# Fitting a minibinder to a head-tail adaptor protein

How can a small helical protein grip a surface where nonpolar side chains lie among charges of both signs? Covering nonpolar groups is usually favorable, but any charge pulled out of water along the way needs a new partner. That is the problem posed by this site on the target, a head-tail adaptor protein from Hyphomicrobiales. All structures and outcomes here are computed predictions, not laboratory measurements.

Target sequence: MSALPLDPGQLTHRLALEAPNDESDGQGGSLGGWVQAGEVWARIEPIASPSFTDMAGGERAVVTHRILLRHRHGIGAGQRFREGERLFRIRLVRDPDETRRMLSCLCEEEAQ

Starting binder, 72 residues: GDEELKKLAKKTVKKYKKEHPGYSKDIIKNIVYDKMRKSLESKYGYESPEELEKEADRVFEKFYEEIEELLQ

Predicted complex (target, then binder):
Amino acid sequence: MSALPLDPGQLTHRLALEAPNDESDGQGGSLGGWVQAGEVWARIEPIASPSFTDMAGGERAVVTHRILLRHRHGIGAGQRFREGERLFRIRLVRDPDETRRMLSCLCEEEAQ
Amino acid sequence: GDEELKKLAKKTVKKYKKEHPGYSKDIIKNIVYDKMRKSLESKYGYESPEELEKEADRVFEKFYEEIEELLQ
Repeated sequence: MSALPLDPGQLTHRLALEAPNDESDGQGGSLGGWVQAGEVWARIEPIASPSFTDMAGGERAVVTHRILLRHRHGIGAGQRFREGERLFRIRLVRDPDETRRMLSCLCEEEAQ
Repeated sequence: GDEELKKLAKKTVKKYKKEHPGYSKDIIKNIVYDKMRKSLESKYGYESPEELEKEADRVFEKFYEEIEELLQ
């Protein structure tokens, strides 16, 4: 079945979008932690068999979920989605049909 | 209107670049989008989150090049 919902009613999860805080602490380091940069409405699809995707630099990441949302700028690898205590690290983002309607985010859920 | 949201977007970019020079452009883009969305939500009635996001996306895309220029 298509991973691209064309029905907005299928985007039923409200997720916080978070990004790493790389601001300086004034001492040569960074403040650390995560900044909430907004919210998205999304569909969360577990991937039946966890898979791997290659990252920049030759590293390999585990992928456990596909998260689908309306297209918007500024969402990319290294950010994460939050739903309560569930965290989904974004490993790869693509526009699945190149139409700028949707984003498909391959994500790794952090272990509990 | 659209022009009020453009002013909000530009003000937001300038504020966050000054107050948080270490935030990435992506963080600021998403903050701008979220502020536009919340402004639309507070001023108008929408039947669904999809209807609200569709309008927020339209306005954000309309002014995207100007937002990008300020983020340089």

The binder's second helix crosses the target's strands at L17, A19 and A37 to E39. Its third helix meets target P8, W41 and H73, and a loop reaches target E23 and V35. Each candidate makes one or two swaps in the template, meaning the best binder so far.

## D to H at position 26

Q: Can a histidine ring replace this short acid in helix 2?

A: The candidate is far less likely to bind, by the model. Binder D26 rests against target G74, whereas the histidine version cannot be placed reliably. The ring may be too bulky beside that loop, or the charge may be missed. The template stands.

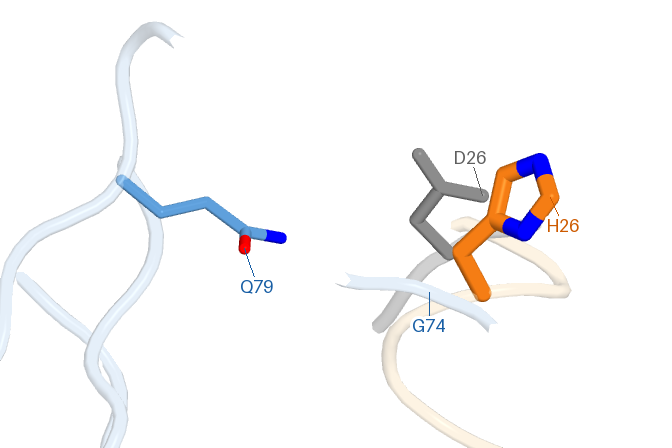
D to H at position 26, with the old side chain gray, the new one orange, and target G74 and Q79 blue. In every panel, a dashed line is a polar contact in that particular model; only those that persist from model to model count as bonds in the text.

## D to N at position 26

Q: What about asparagine, similar in shape but neutral?

A: The calculation disfavors it. Binder N26 still touches target G74, while binder D34 now sits near the like-charged target E39. That repulsion, or the loss of charge at 26, could be responsible. D26 stays.

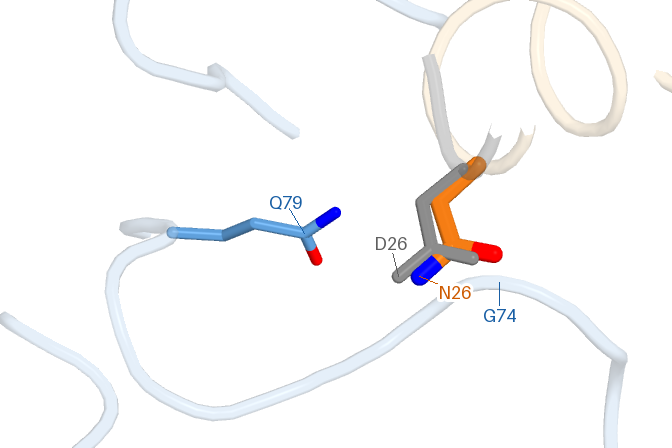
D to N at position 26, beside target G74 and Q79.

## H to K at position 20 and N to F at position 30

Q: How does a loop lysine fare together with a phenylalanine in helix 2?

A: The pair is predicted to destabilize the complex greatly and is dropped. In the template, H20 hydrogen-bonds to target E23, and N30 nestles against target L17 and A37 while hydrogen-bonding to the target's G74 backbone. No dependable arrangement emerges for the candidate, and neither swap can be blamed alone.

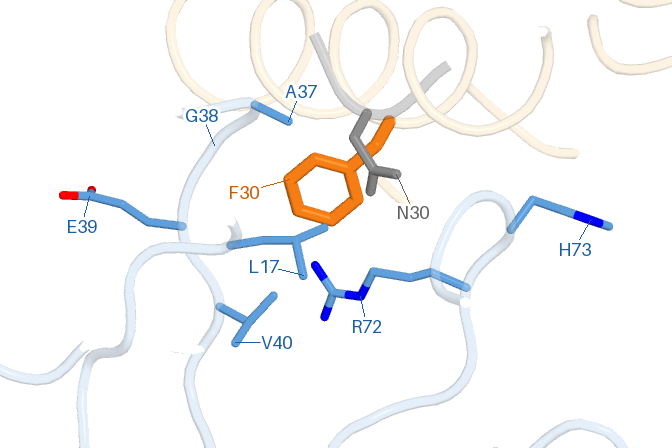
N to F at position 30, with target residues including L17, A37 and R72.

## Y to H at position 33 and E to N at position 50

Q: What follows from a smaller ring in helix 2 and a neutral amide in helix 3?

A: Binding becomes more likely, by the model. Binder H33 keeps the tyrosine's contact with target R72 and adds a hydrogen bond to it. Binder N50 touches target P8 as the glutamate does, and binder D57 gains a salt bridge to target R70. Better pairing with these arginines may help, though the credit cannot be divided. Both swaps enter the template.

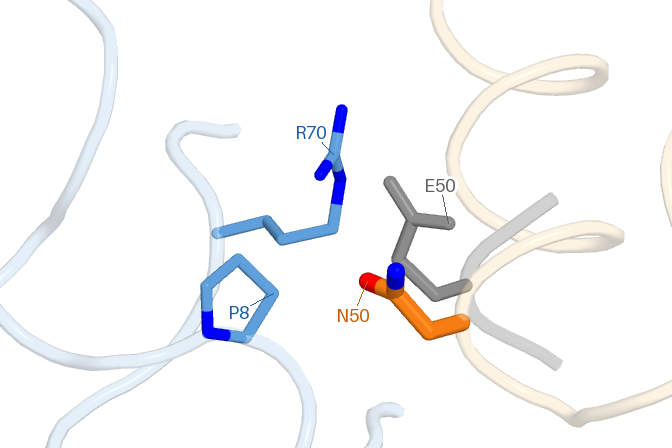
E to N at position 50, near target P8 and R70.

## P to Y at position 21

Q: Does the binder's loop accept tyrosine in place of proline?

A: This swap is strongly disfavored by the calculation. Binder P21 only grazes target E23, yet with tyrosine the binder's placement becomes uncertain. Proline restricts backbone motion, so it may shape the loop for its neighbors. It is retained.

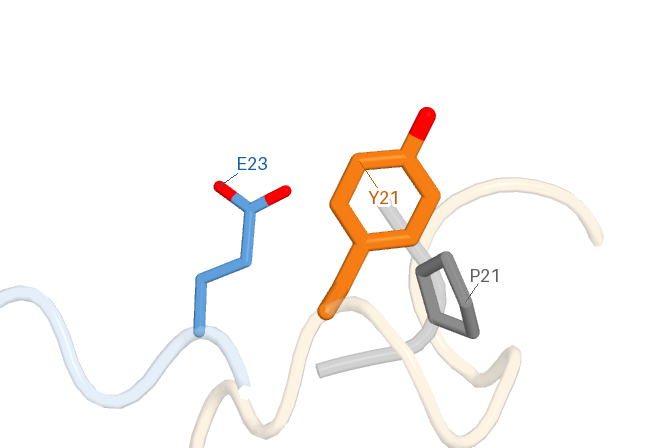
P to Y at position 21, near target E23.

## R to Y at position 37

Q: What happens when an aromatic ring replaces this positive charge in helix 2?

A: The swap is predicted to stabilize the complex. Binder R37 forms a salt bridge with target E39, whereas Y37 lies against target R14 and W41 and hydrogen-bonds to W41. Binder K38 takes over the bridge to target E39, binder I27 reaches target A37, and binder E53 hydrogen-bonds to the target's W41 backbone. The ring apparently adds packing without leaving the target's acid unpaired. This becomes the template.

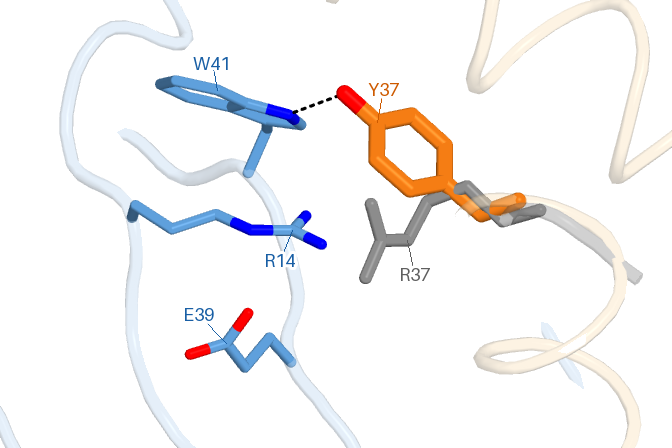
R to Y at position 37, with target R14, E39 and W41.

## D to S at position 34

Q: Can a small hydroxyl stand in for this helix 2 carboxylate?

A: By the model, binding is less likely. In the current template, D34 forms a salt bridge with target R14, touches target G38 and hydrogen-bonds to the backbone of target E39, despite their like charges. Serine only brushes G38 and E39, and binder K38 loses its salt bridge. The aspartate's polar contacts seem to outweigh the repulsion, and it stays.

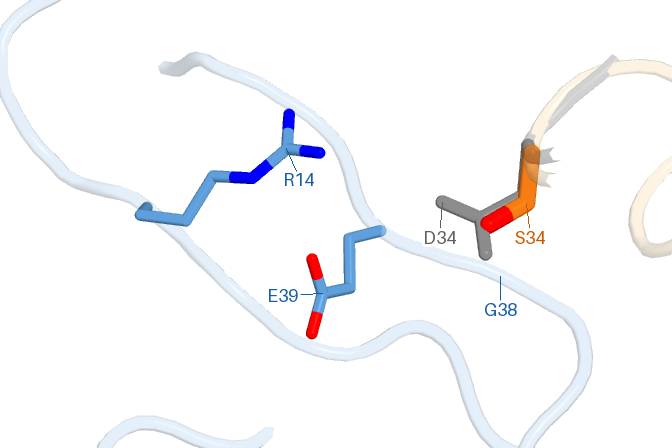
D to S at position 34, beside target R14, G38 and E39.

## E to P at position 53

Q: How does proline fare at this point in helix 3?

A: It is predicted to destabilize the complex. Binder E53 touches target W41 and R70, hydrogen-bonds to the W41 backbone and pairs with the charge of target R72. Proline keeps only the packing against W41. Binder I27 also loses its packing against target A37, as does binder Y37 against W41. Missing polar contacts and helix strain are both plausible causes. E53 is kept.

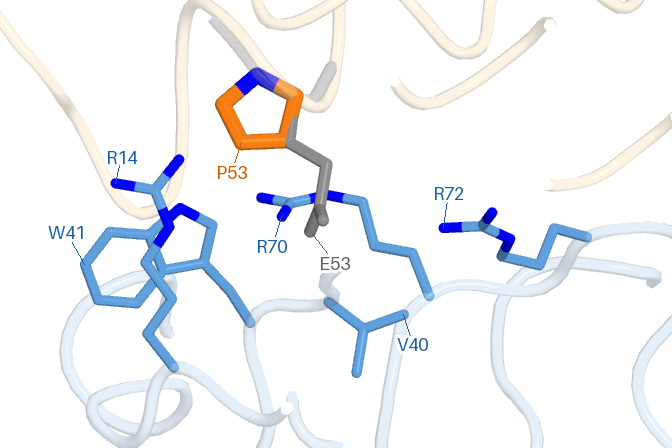
E to P at position 53, with target residues including W41, R70 and R72.

## I to M at position 31

Q: Does a flexible nonpolar chain differ from a branched one here in helix 2?

A: The candidate is about as likely to bind, by the model. Either side chain rests on target A37, suggesting that both supply the modest nonpolar contact on offer. The template keeps I31.

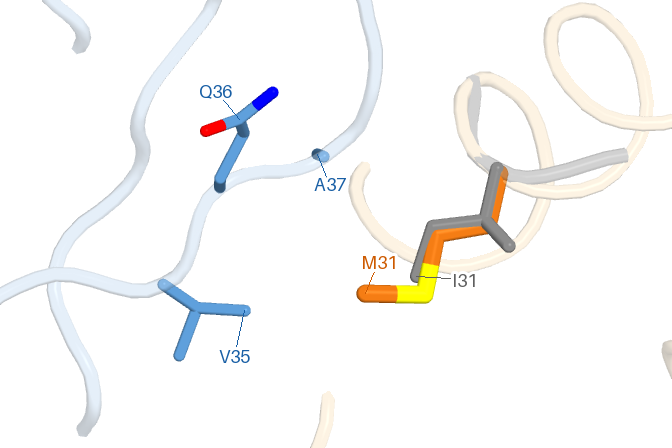
I to M at position 31, along target V35, Q36 and A37.

## D to K at position 34

Q: What does reversing the charge next to target E39 do?

A: The calculation disfavors the reversal. Binder K34 lies against target G38 and E39 but lacks the aspartate's backbone hydrogen bond and bridge to target R14. Binder I31 and E61 gain hydrogen bonds to the target backbone, while binder Y37 and E53 lose packing against target W41 and R70, respectively. As with serine, the carboxylate's contacts appear hard to replace. D34 remains.

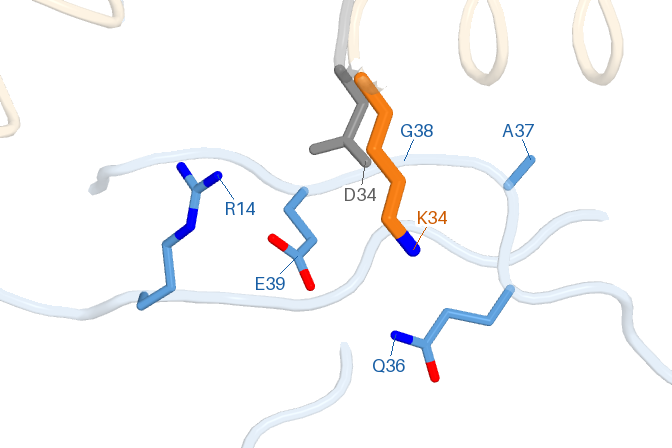
D to K at position 34, with target residues including R14, G38 and E39.

## K to Q at position 54 and Y to H at position 64

Q: What if helix 3 trades a charge for an amide and takes a smaller ring?

A: Together these make binding less likely, by the model, and neither is adopted. Binder position 54 still touches target R70, and position 64 still touches target H73, so the contacts do not explain the result.

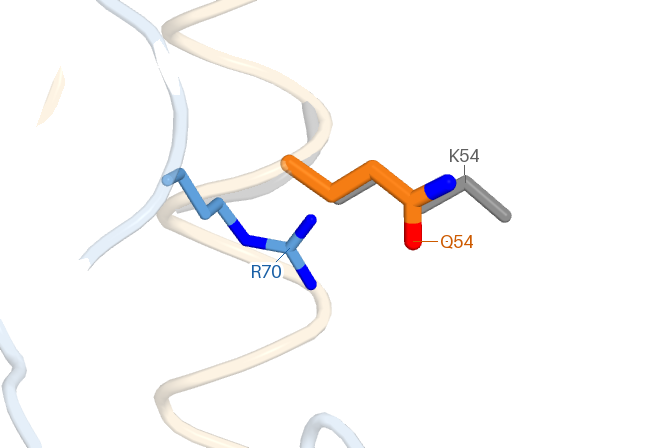
K to Q at position 54, beside target R70.

## D to E at position 26 and K to R at position 54

Q: Do larger side chains with the same charges make a difference?

A: The pair is disfavored by the calculation. The swapped residues keep their respective contacts with target G74 and R70. Binder N30 gains packing against target G74, while binder I27 leaves target A37. A subtle shift in fit may be involved, but its source is unresolved. The template is unchanged.

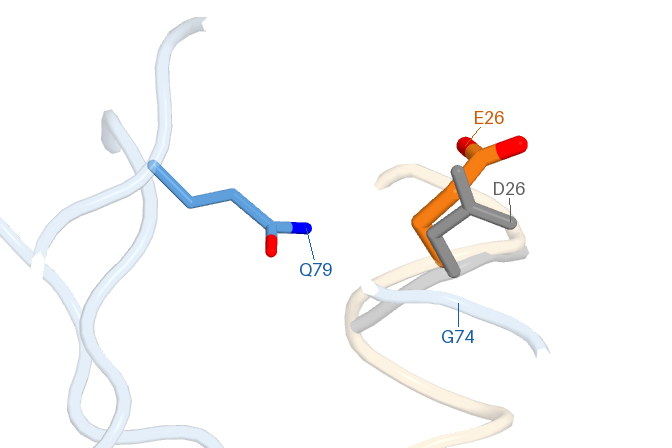
D to E at position 26, near target G74 and Q79.

## E to W at position 19 and D to N at position 57

Q: What comes of replacing an acid in each of helices 1 and 3?

A: These swaps are predicted to destabilize the complex and are set aside. Binder E19 skims target E23, while W19 finds no lasting partner. Binder N57 gives up the aspartate's salt bridge and only grazes target R70 and H71. With both swaps present, the broken bridge need not be the cause.

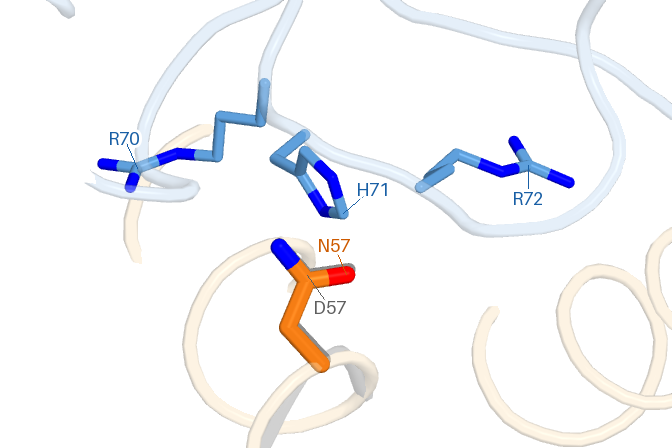
D to N at position 57, with target R70, H71 and R72.

## K to E at position 38

Q: Can this helix 2 position switch from positive to negative?

A: The model makes binding far less likely. Binder K38 pairs with target E39, whereas E38 holds no consistent contact. The likely cost is a lost salt bridge plus extra negative charge near both target E39 and binder D34. K38 stays.

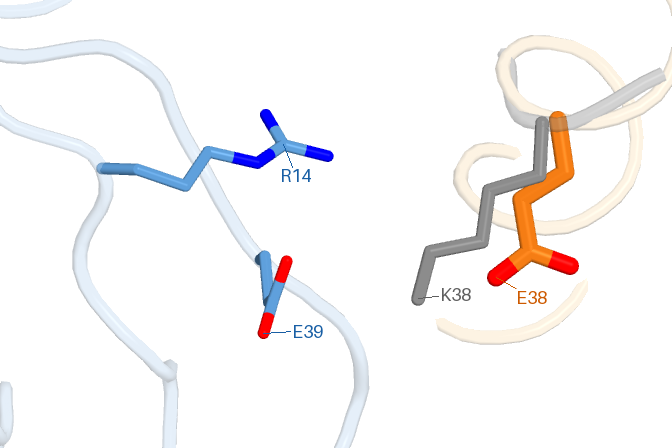
K to E at position 38, near target R14 and E39.

## K to E at position 7 and Y to I at position 16

Q: How does helix 1 respond to a charge reversal and the removal of a ring?

A: The calculation shows no clear preference. Neither position maintains contact with the target before or after, which may explain the tolerance. Binder H33 loses its hydrogen bond to target R72 at no evident cost. The swaps are not carried forward.

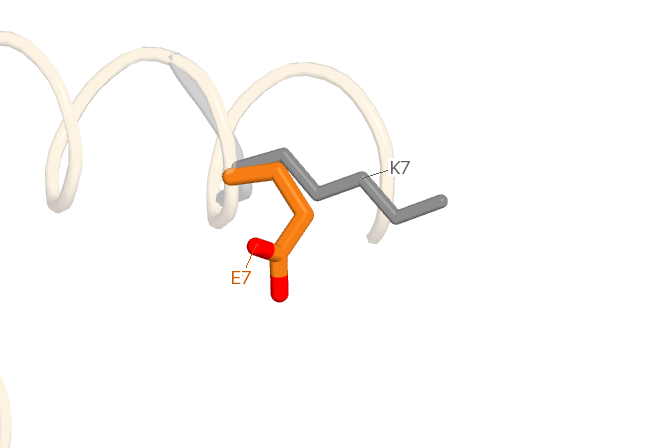
K to E at position 7, with no target residue near enough to draw.

## N to E at position 30

Q: Can a longer, charged side chain replace this helix 2 amide?

A: A large destabilization of the complex is predicted. Binder N30 fits against target L17 and A37 and hydrogen-bonds to the target's G74 backbone, while the glutamate version has no trustworthy placement. Charged glutamate cannot donate a side-chain hydrogen bond and probably sits poorly beside those nonpolar groups. N30 is retained.

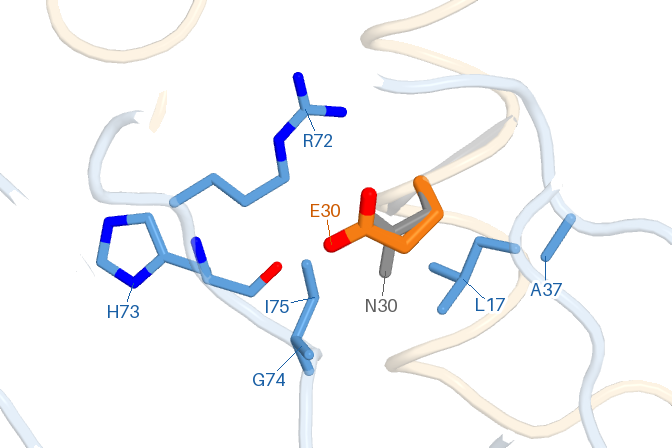
N to E at position 30, overlaid on the template's pose, with target residues including L17, A37 and G74.

## D to S at position 57

Q: What does serine do in place of this helix 3 acid?

A: The calculation favors it. Binder S57 gives up the bridge to target R70 and scarcely reaches target R70 or H71, but binder N50 now hydrogen-bonds to R70. Also lost are binder I27's contact with target A37 and the hydrogen bonds from binder H33 and E53 to target R72 and W41. The new partner may suit R70 better, though the contacts do not fully explain the gain. S57 joins the template.

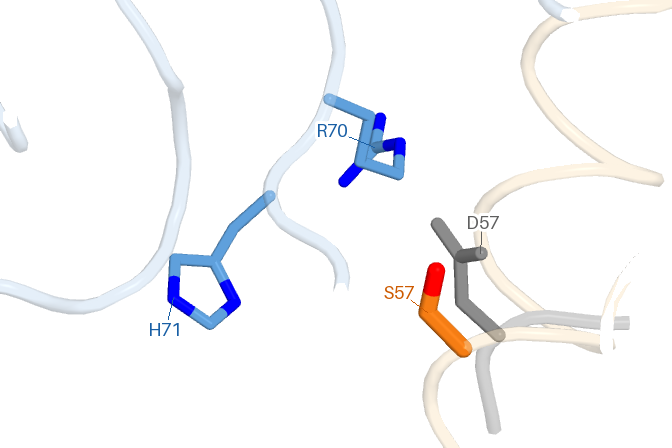
D to S at position 57, beside target R70 and H71.

## I to Y at position 31 and E to H at position 61

Q: Is there room for a new ring in each of helices 2 and 3?

A: This candidate is much less likely to bind, by the model, and is discarded. In the template, I31 touches target A37 and E61 hydrogen-bonds to target H73. The candidate has no reliable bound arrangement. Tyrosine may crowd a spot that accepts methionine, but the histidine could equally be responsible.

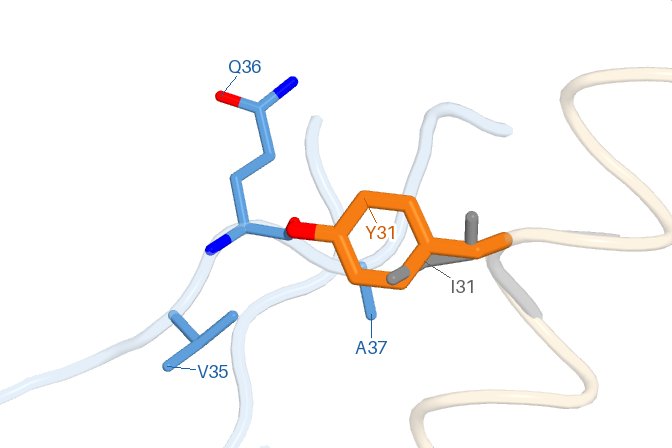
I to Y at position 31, overlaid on the template's pose, with target V35, Q36 and A37.

## The resulting design

The best design overall carries Y to H at position 33, R to Y at position 37, E to N at position 50 and D to S at position 57. By the model, it is far more likely to bind than the starting design, and its interface is predicted with confidence.

Final sequence: GDEELKKLAKKTVKKYKKEHPGYSKDIIKNIVHDKMYKSLESKYGYESPNELEKEASRVFEKFYEEIEELLQ

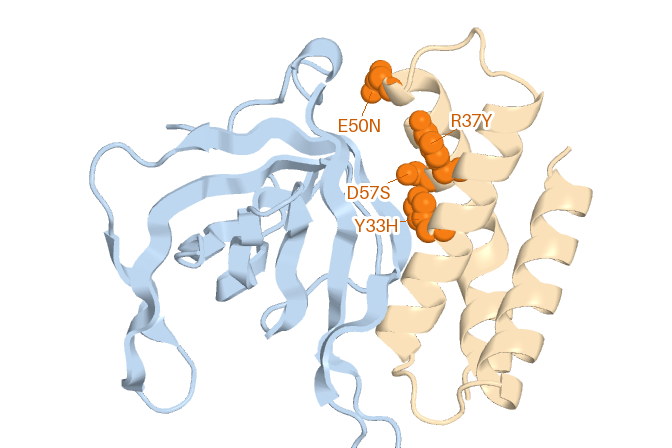
The whole final complex, with the target pale blue, the binder pale orange and side chains that differ from the start as orange spheres.

## What this target wants from a binder

Along binder helix 2, the predictions favor short polar side chains close to the target's backbone: D26 and N30 by target G74, and D34 by target G38 and E39. They also favor a medium nonpolar residue at 31 against target A37, tyrosine at 37 against target W41, and a positive charge at 38 for target E39.

In helix 3, the favored arrangement pairs binder E53 with target R72 and binder N50 with target R70, leaving a small serine at 57. Binder F60, E61 and Y64 gather around target H73, and binder H20 and Y23 meet target E23, although none of these five is tested alone.

The predictions argue against histidine or asparagine at 26, glutamate at 30 or 38, serine or lysine at 34, proline at 53, and tyrosine in place of P21. They do not require every salt bridge to survive: in both favored swaps that remove one, another binder residue takes up the target's charged group.